Scientist: A loop tyrosine sits among phenylalanines and valines at this site on the PssE/Cps14G family polysaccharide biosynthesis glycosyltransferase from Streptococcus orisratti.

The target is: MIFVVLGSQKQPFNRLLEALDKLIEEGVIQEEVFAQIGTSDYLPKYYPFEPFLDNTLFEEKMSSASIVITHGGTGSIVQAVKKNKKVIAVPRLKMYGEHVDDHQKQIVEAFDNLDYIVACHNIENLGKIYQALPEQIFKPFQSSNKKVLADIENYIDRL

The starting minibinder is: SKKSKEIMELIKSEADYLTYSIEENYFESPNPNPDVEPEEAERVIRIAEKIKEKAKKLDEKELKKYIELIMKLFLLALDFLN

Backbone model:
Amino acid sequence: MIFVVLGSQKQPFNRLLEALDKLIEEGVIQEEVFAQIGTSDYLPKYYPFEPFLDNTLFEEKMSSASIVITHGGTGSIVQAVKKNKKVIAVPRLKMYGEHVDDHQKQIVEAFDNLDYIVACHNIENLGKIYQALPEQIFKPFQSSNKKVLADIENYIDRL
Amino acid sequence: SKKSKEIMELIKSEADYLTYSIEENYFESPNPNPDVEPEEAERVIRIAEKIKEKAKKLDEKELKKYIELIMKLFLLALDFLN
Repeated sequence: MIFVVLGSQKQPFNRLLEALDKLIEEGVIQEEVFAQIGTSDYLPKYYPFEPFLDNTLFEEKMSSASIVITHGGTGSIVQAVKKNKKVIAVPRLKMYGEHVDDHQKQIVEAFDNLDYIVACHNIENLGKIYQALPEQIFKPFQSSNKKVLADIENYIDRL
Repeated sequence: SKKSKEIMELIKSEADYLTYSIEENYFESPNPNPDVEPEEAERVIRIAEKIKEKAKKLDEKELKKYIELIMKLFLLALDFLN
């Protein structure tokens, strides 16, 4: 199952929802898809969705998912990475009215450089990225480690 | 540069978001995660503050590394929030 998470942003993210319908229609995506669409006004044609999920239903969908497709919000990405999901992140862009700025591009790039997610900077590549996921190696998330915190602090203190 | 300023603003906003999340969901929580000591949560906030301060003196290449450090810090700290 693919769980699609658009976050709590006030702006619609129709561009992602439309791309998913197209990929399902083309037969590229054949597995189940469920989407939390928030304030988005595009209504998916080929997959079930809800504007809002309570915590119980959200955790149920997150637990059932093998793949999470989300936007470039830190909170949404971290929730999926903590559960060791295969994550594709599509940054919201200012030019499409999806966000007030382009900061999500930098967030997505950072998580991708750390090997926790696959960045989808161009929506036209979503299908190819999805098809490559079985061969993608993701860095596993492991619970917090006091040594890792100390290493981060030591790195910062040397600069 | 204009790019460096944009990256610094992102670092500040994400570090502030992390600090706020820990304050709301750990220190002000009626049921904070019992496996997390207050000193560990305070350490994360302190590291986030150091990142903001040090970022003011960095060039664009180093600032991009600081975004990665903030994201690592988020991953480690979200155990505090559950």

How do they meet?

Colleague: That tyrosine, target Y116, touches binder helix 3. Binder helix 1 lies by target T74 and H103, and helix 2 follows the target's last helix. All structures and binding outcomes here are computed, not measured.

Scientist: Take E14G/K72A/L78I. In the starting binder, E14 hydrogen-bonds to target T74, K72 rests on L114, and L78 contacts V78 and K82.

Colleague: It comes out far behind in the prediction. No reliable pose emerges, so contacts cannot explain why. Glycine removes a hydrogen-bonding side chain and may loosen helix 1, but any of the mutations could contribute.

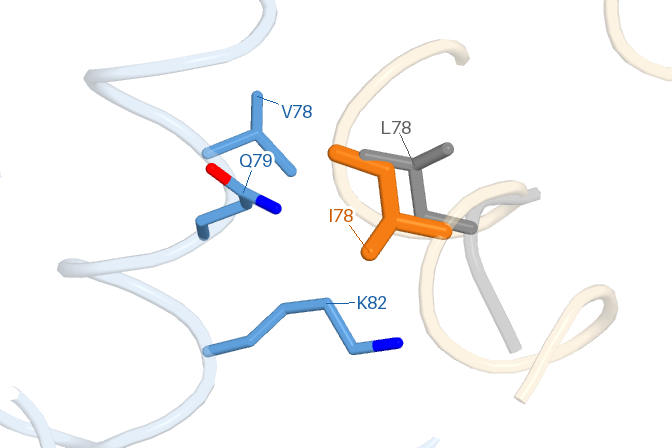
L78I, overlaid on the earlier design's pose, with the old side chain gray, the new one orange, and target V78, Q79 and K82 blue. Throughout, dashed lines are the polar contacts of just the one model drawn; some don't hold up in repeat predictions, and the text doesn't count them.

Scientist: What about L10F? The leucine nestles against target H103, Q106 and I107.

Colleague: That scores far below the baseline. Phenylalanine keeps those neighbours, but helix 3 contacts shift, and binder M71 leaves target T74. The bigger ring may disturb how the binder seats.

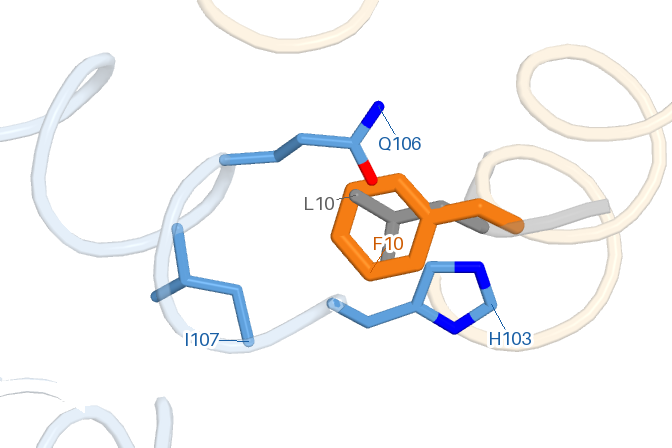
L10F beside target H103, Q106 and I107.

Scientist: R43T replaces an arginine that touches target A150 and forms a salt bridge with E153. Does it matter?

Colleague: It is predicted to be tolerated, with no gain, so the baseline stays. Threonine only grazes target L149 and E153. The bridge may be dispensable because binder R46 and K50 also pair with E153.

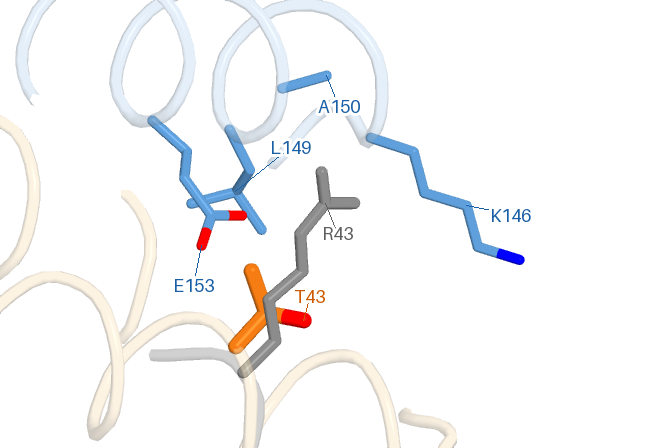
R43T with target K146, L149, A150 and E153.

Scientist: And L75W? That leucine is surrounded by target V78, V81, F111, Y116 and F141.

Colleague: It is predicted to be severely damaging, and the binder cannot be placed with confidence. Tryptophan is probably too bulky for this hydrophobic pocket.

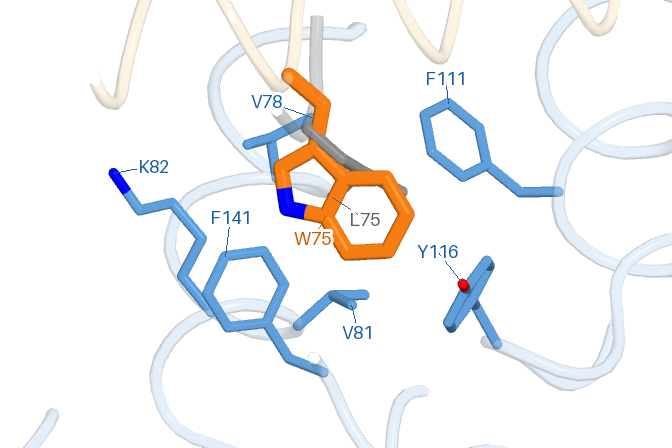
L75W with target V78, V81, K82, F111, Y116 and F141.

Scientist: E40K/L69R/L75M changes the same leucine, along with E40, which pairs with target K146, and L69, which lies on target Y155 and I156.

Colleague: This variant scores far below the baseline, again without a dependable pose. Lysine could repel target K146, and arginine brings charge to a hydrophobic patch. Methionine's own effect cannot be separated.

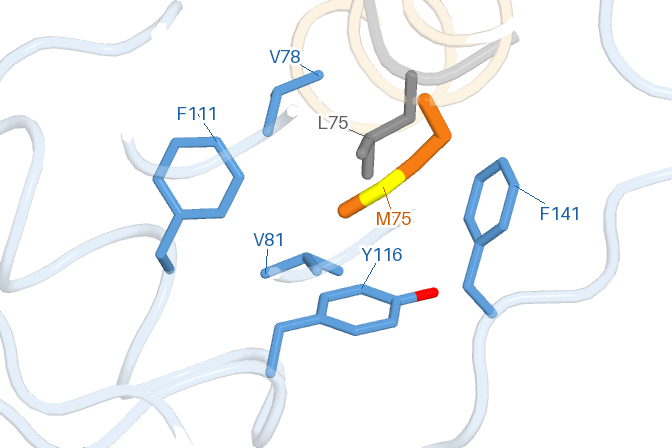
L75M with target V78, V81, F111, Y116 and F141.

Scientist: What does L78S do to the binder, given that leucine's contacts with target V78 and K82?

Colleague: It comes out far ahead in the prediction and becomes the baseline. Serine stays against target K82, with a hydrogen bond involving the backbone. Elsewhere, binder E62 and K65 reach target Y155 and K50 reaches I156, while R46 loses its salt bridge. A small polar residue may let helix 3 settle better.

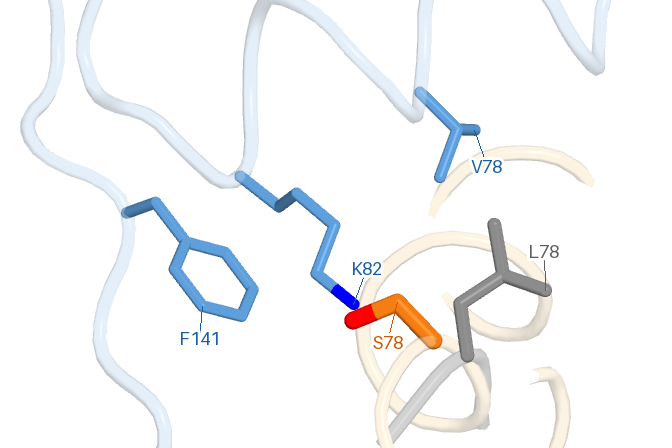
L78S near target V78, K82 and F141.

Scientist: From there, how does K64H/I67K/L69F fare? Binder K64 skims target E109, I67 sits on A110, and L69 now contacts I152 and Y155.

Colleague: It scores below the baseline. Binder K67 adds a hydrogen bond to target Q106 and a salt bridge to E109, and F69 adds I156, but M71 loses T74. The additions may come at the expense of overall fit, though no single mutation can be blamed.

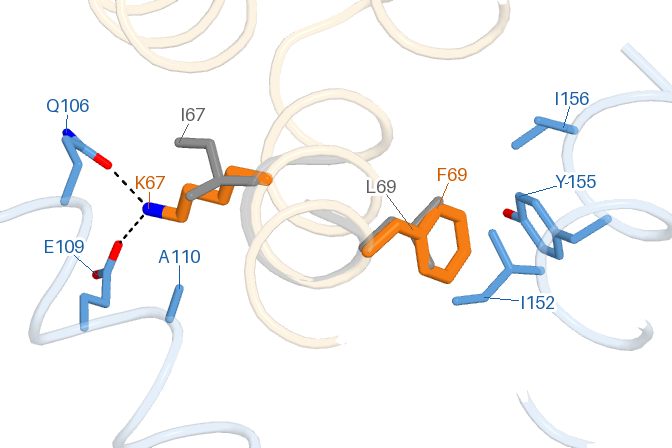
L69F and I67K with target Q106, E109, A110, I152, Y155 and I156.

Scientist: Consider L10E/Y66H/L69D. Binder L10 contacts target H103, Q106 and I107, Y66 lies on Y155 and I156, and L69 on I152 and Y155.

Colleague: The combination is predicted to be very damaging. Binder E10 retains only target Q106, while H66 just brushes L159 and D69 brushes Y155. Carboxylates are costly to bury, so they probably substitute poorly for these leucines.

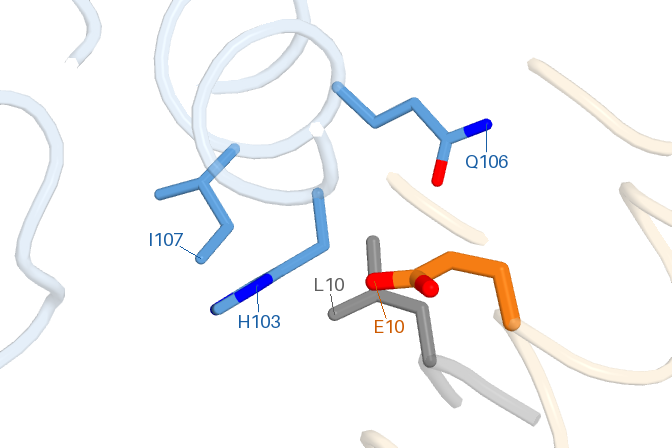
L10E with target H103, Q106 and I107.

Scientist: And E6H/F74V/S78D? Binder E6 hardly reaches target H103, F74 leans on T74, and S78 meets K82.

Colleague: It comes out level in the prediction and is not kept. Binder H6 hydrogen-bonds to target H103 and Q106, V74 still touches T74, and D78 adds a salt bridge to K82. Losses may offset this, since binder M71 leaves target T74 and L75 leaves F111.

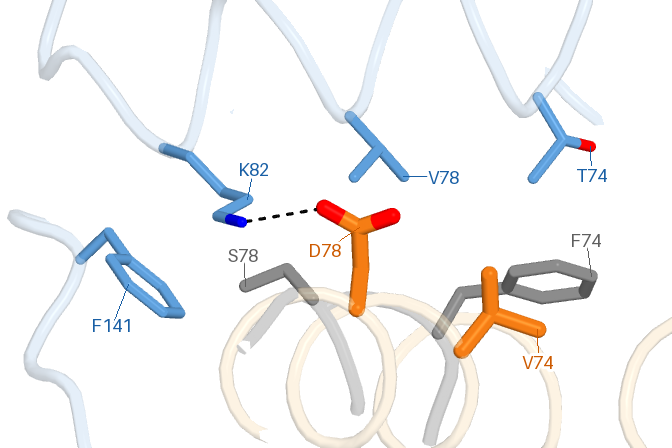
S78D and F74V with target T74, V78, K82 and F141.

Scientist: What of E14H/E68V/N82E? Binder E14 hydrogen-bonds to target T74, and E68 to N113 while resting on A110 and L114. Binder N82 has no stable partner.

Colleague: That comes out far behind in the prediction. Binder H14 keeps the bond to target T74, and E82 pairs with target K82. Binder V68 preserves the packing but cannot bond to N113. That loss, or reduced contact with target Y155, might be responsible.

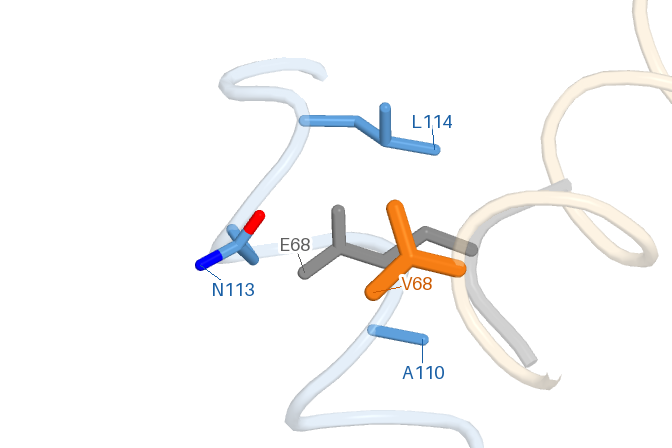
E68V beside target A110, N113 and L114.

Scientist: Then R43L/Y66L/L76I? Binder R43 pairs with target E153, Y66 contacts Y155 and I156, and L76 touches N145, V148 and L149.

Colleague: It is predicted to be advantageous, and all three join L78S in the baseline. Binder L43 and I76 settle on target L149, as do E40 and I47, while L66 only skims I156 and L159. Binder R46 regains target E153. Better hydrophobic cover of L149 is a plausible reason, but the credit belongs to the set.

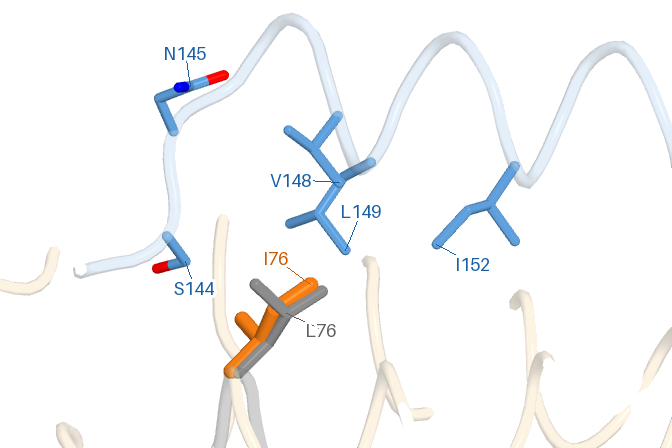
L76I with target S144, N145, V148, L149 and I152.

Scientist: K72E reverses a charge where the lysine lies against target L114 and I152. What happens?

Colleague: It scores about level, so lysine stays. Glutamate keeps target L114, hydrogen-bonds to Y116 and pairs with K139, but gives up I152. The trade may simply balance.

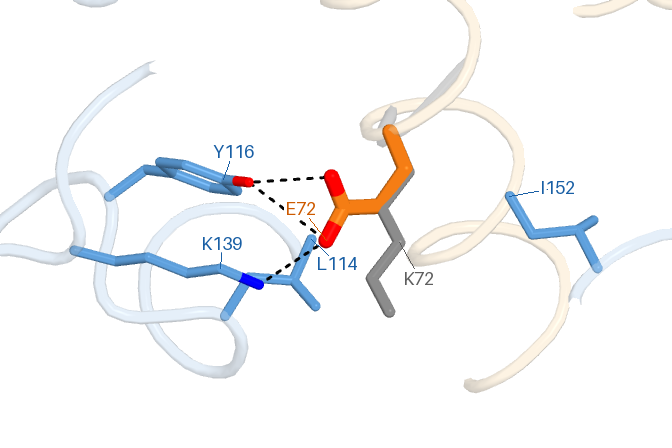
K72E with target L114, Y116, K139 and I152.

Scientist: And R46Q, at the arginine paired with target E153?

Colleague: The prediction is essentially unchanged, and so is the baseline. Glutamine makes no lasting target contact, suggesting that this salt bridge contributes little.

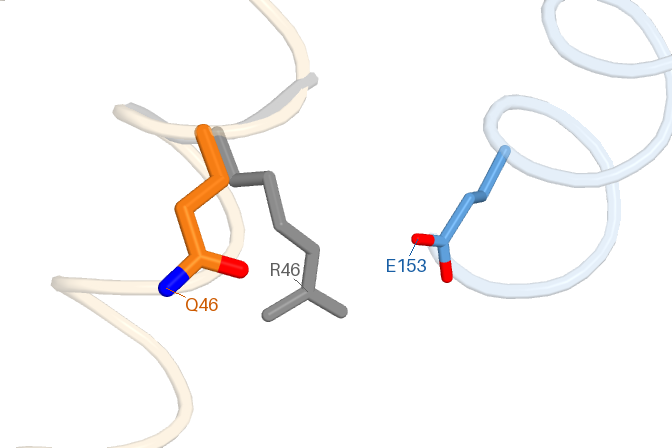
R46Q with target E153.

Scientist: How about E62Q? That glutamate currently has no consistent target partner.

Colleague: It is predicted to be tolerated, but is not carried forward. Glutamine merely grazes target L159, so the position is probably too peripheral for its charge to matter.

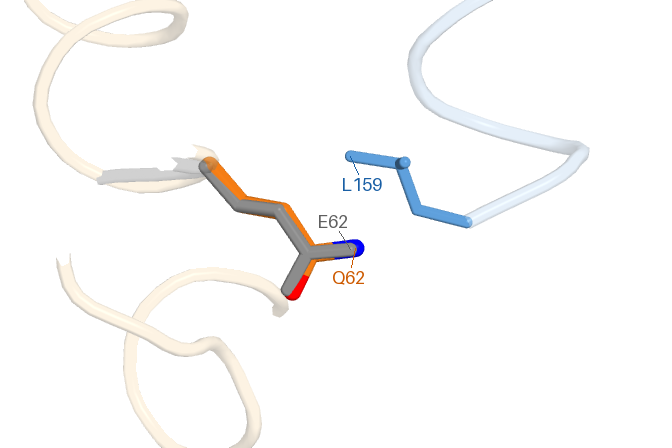
E62Q with target L159.

Scientist: What does E6M do, where glutamate only brushes target H103?

Colleague: It scores alongside the baseline, which stands. Methionine lies against target H103 and Q106, but extra contact at this edge seems to add little.

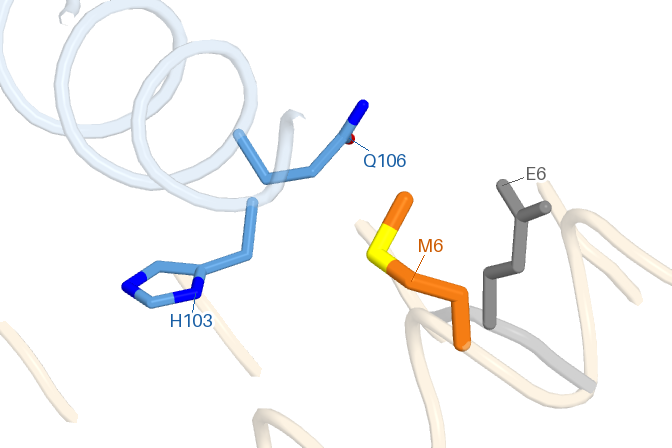
E6M beside target H103 and Q106.

Scientist: And L43R/I67L/L69H? Binder L43 rests on target L149, I67 on A110, and L69 on I152, Y155 and I156.

Colleague: This comes out even in the prediction and is not adopted. Binder R43 keeps target L149 and pairs with E153, L67 adds Q106, and H69 retains I152 and Y155. Histidine, often uncharged, may preserve enough packing, though the other mutations could mask a cost.

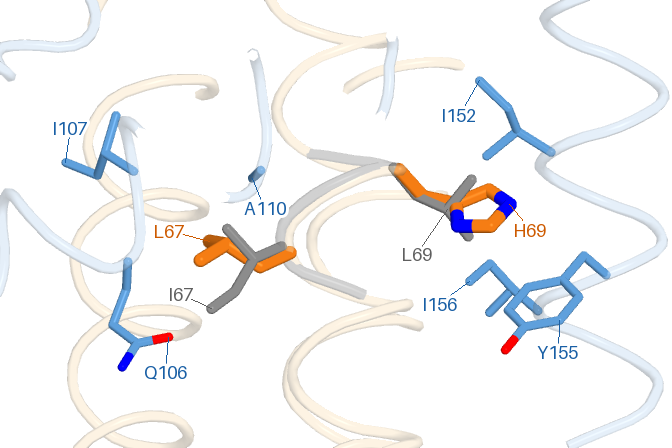
L69H and I67L with target Q106, I107, A110, I152, Y155 and I156.

Scientist: Which design is best overall?

Colleague: The one carrying R43L/Y66L/L76I/L78S. It scores far above the start, with a confidently predicted interface.

Its sequence is: SKKSKEIMELIKSEADYLTYSIEENYFESPNPNPDVEPEEAELVIRIAEKIKEKAKKLDEKELKKLIELIMKLFLIASDFLN

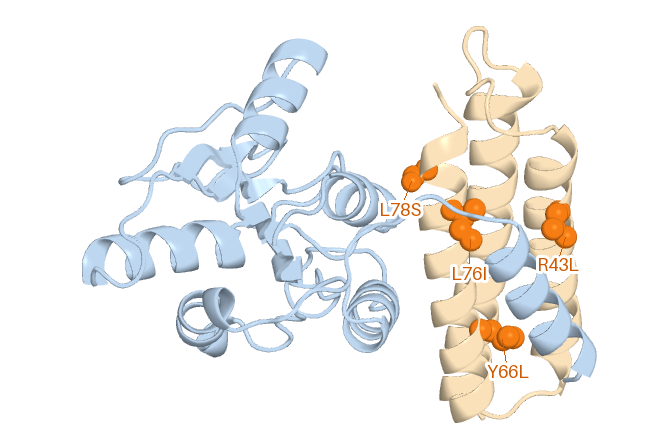
The whole final complex, with the target pale blue, the binder pale orange, and side chains that differ from the start as orange spheres.

Scientist: So what does this target want from a binder?

Colleague: The predictions favor moderately sized hydrophobic side chains at the core: binder L75 in the pocket by target Y116, L10 against I107, M71 by F111, and L69 on I152, Y155 and I156. They also favor aliphatic cover for target L149, as from binder L43 and I76, although that evidence comes from combined mutations.

Beside target K82, they favor a small polar residue at binder position 78, with serine the clearest gain. Binder E14 and E68 supply hydrogen bonds that may be worth keeping, though neither is tested alone. Charge seems to matter little at binder positions 6, 43, 46, 62 and 72.

They argue against large aromatics at binder positions 10 and 75 and, less directly, against charges at 10 and 69. Added salt bridges are no guarantee of better predicted binding, so preserving the hydrophobic fit comes first.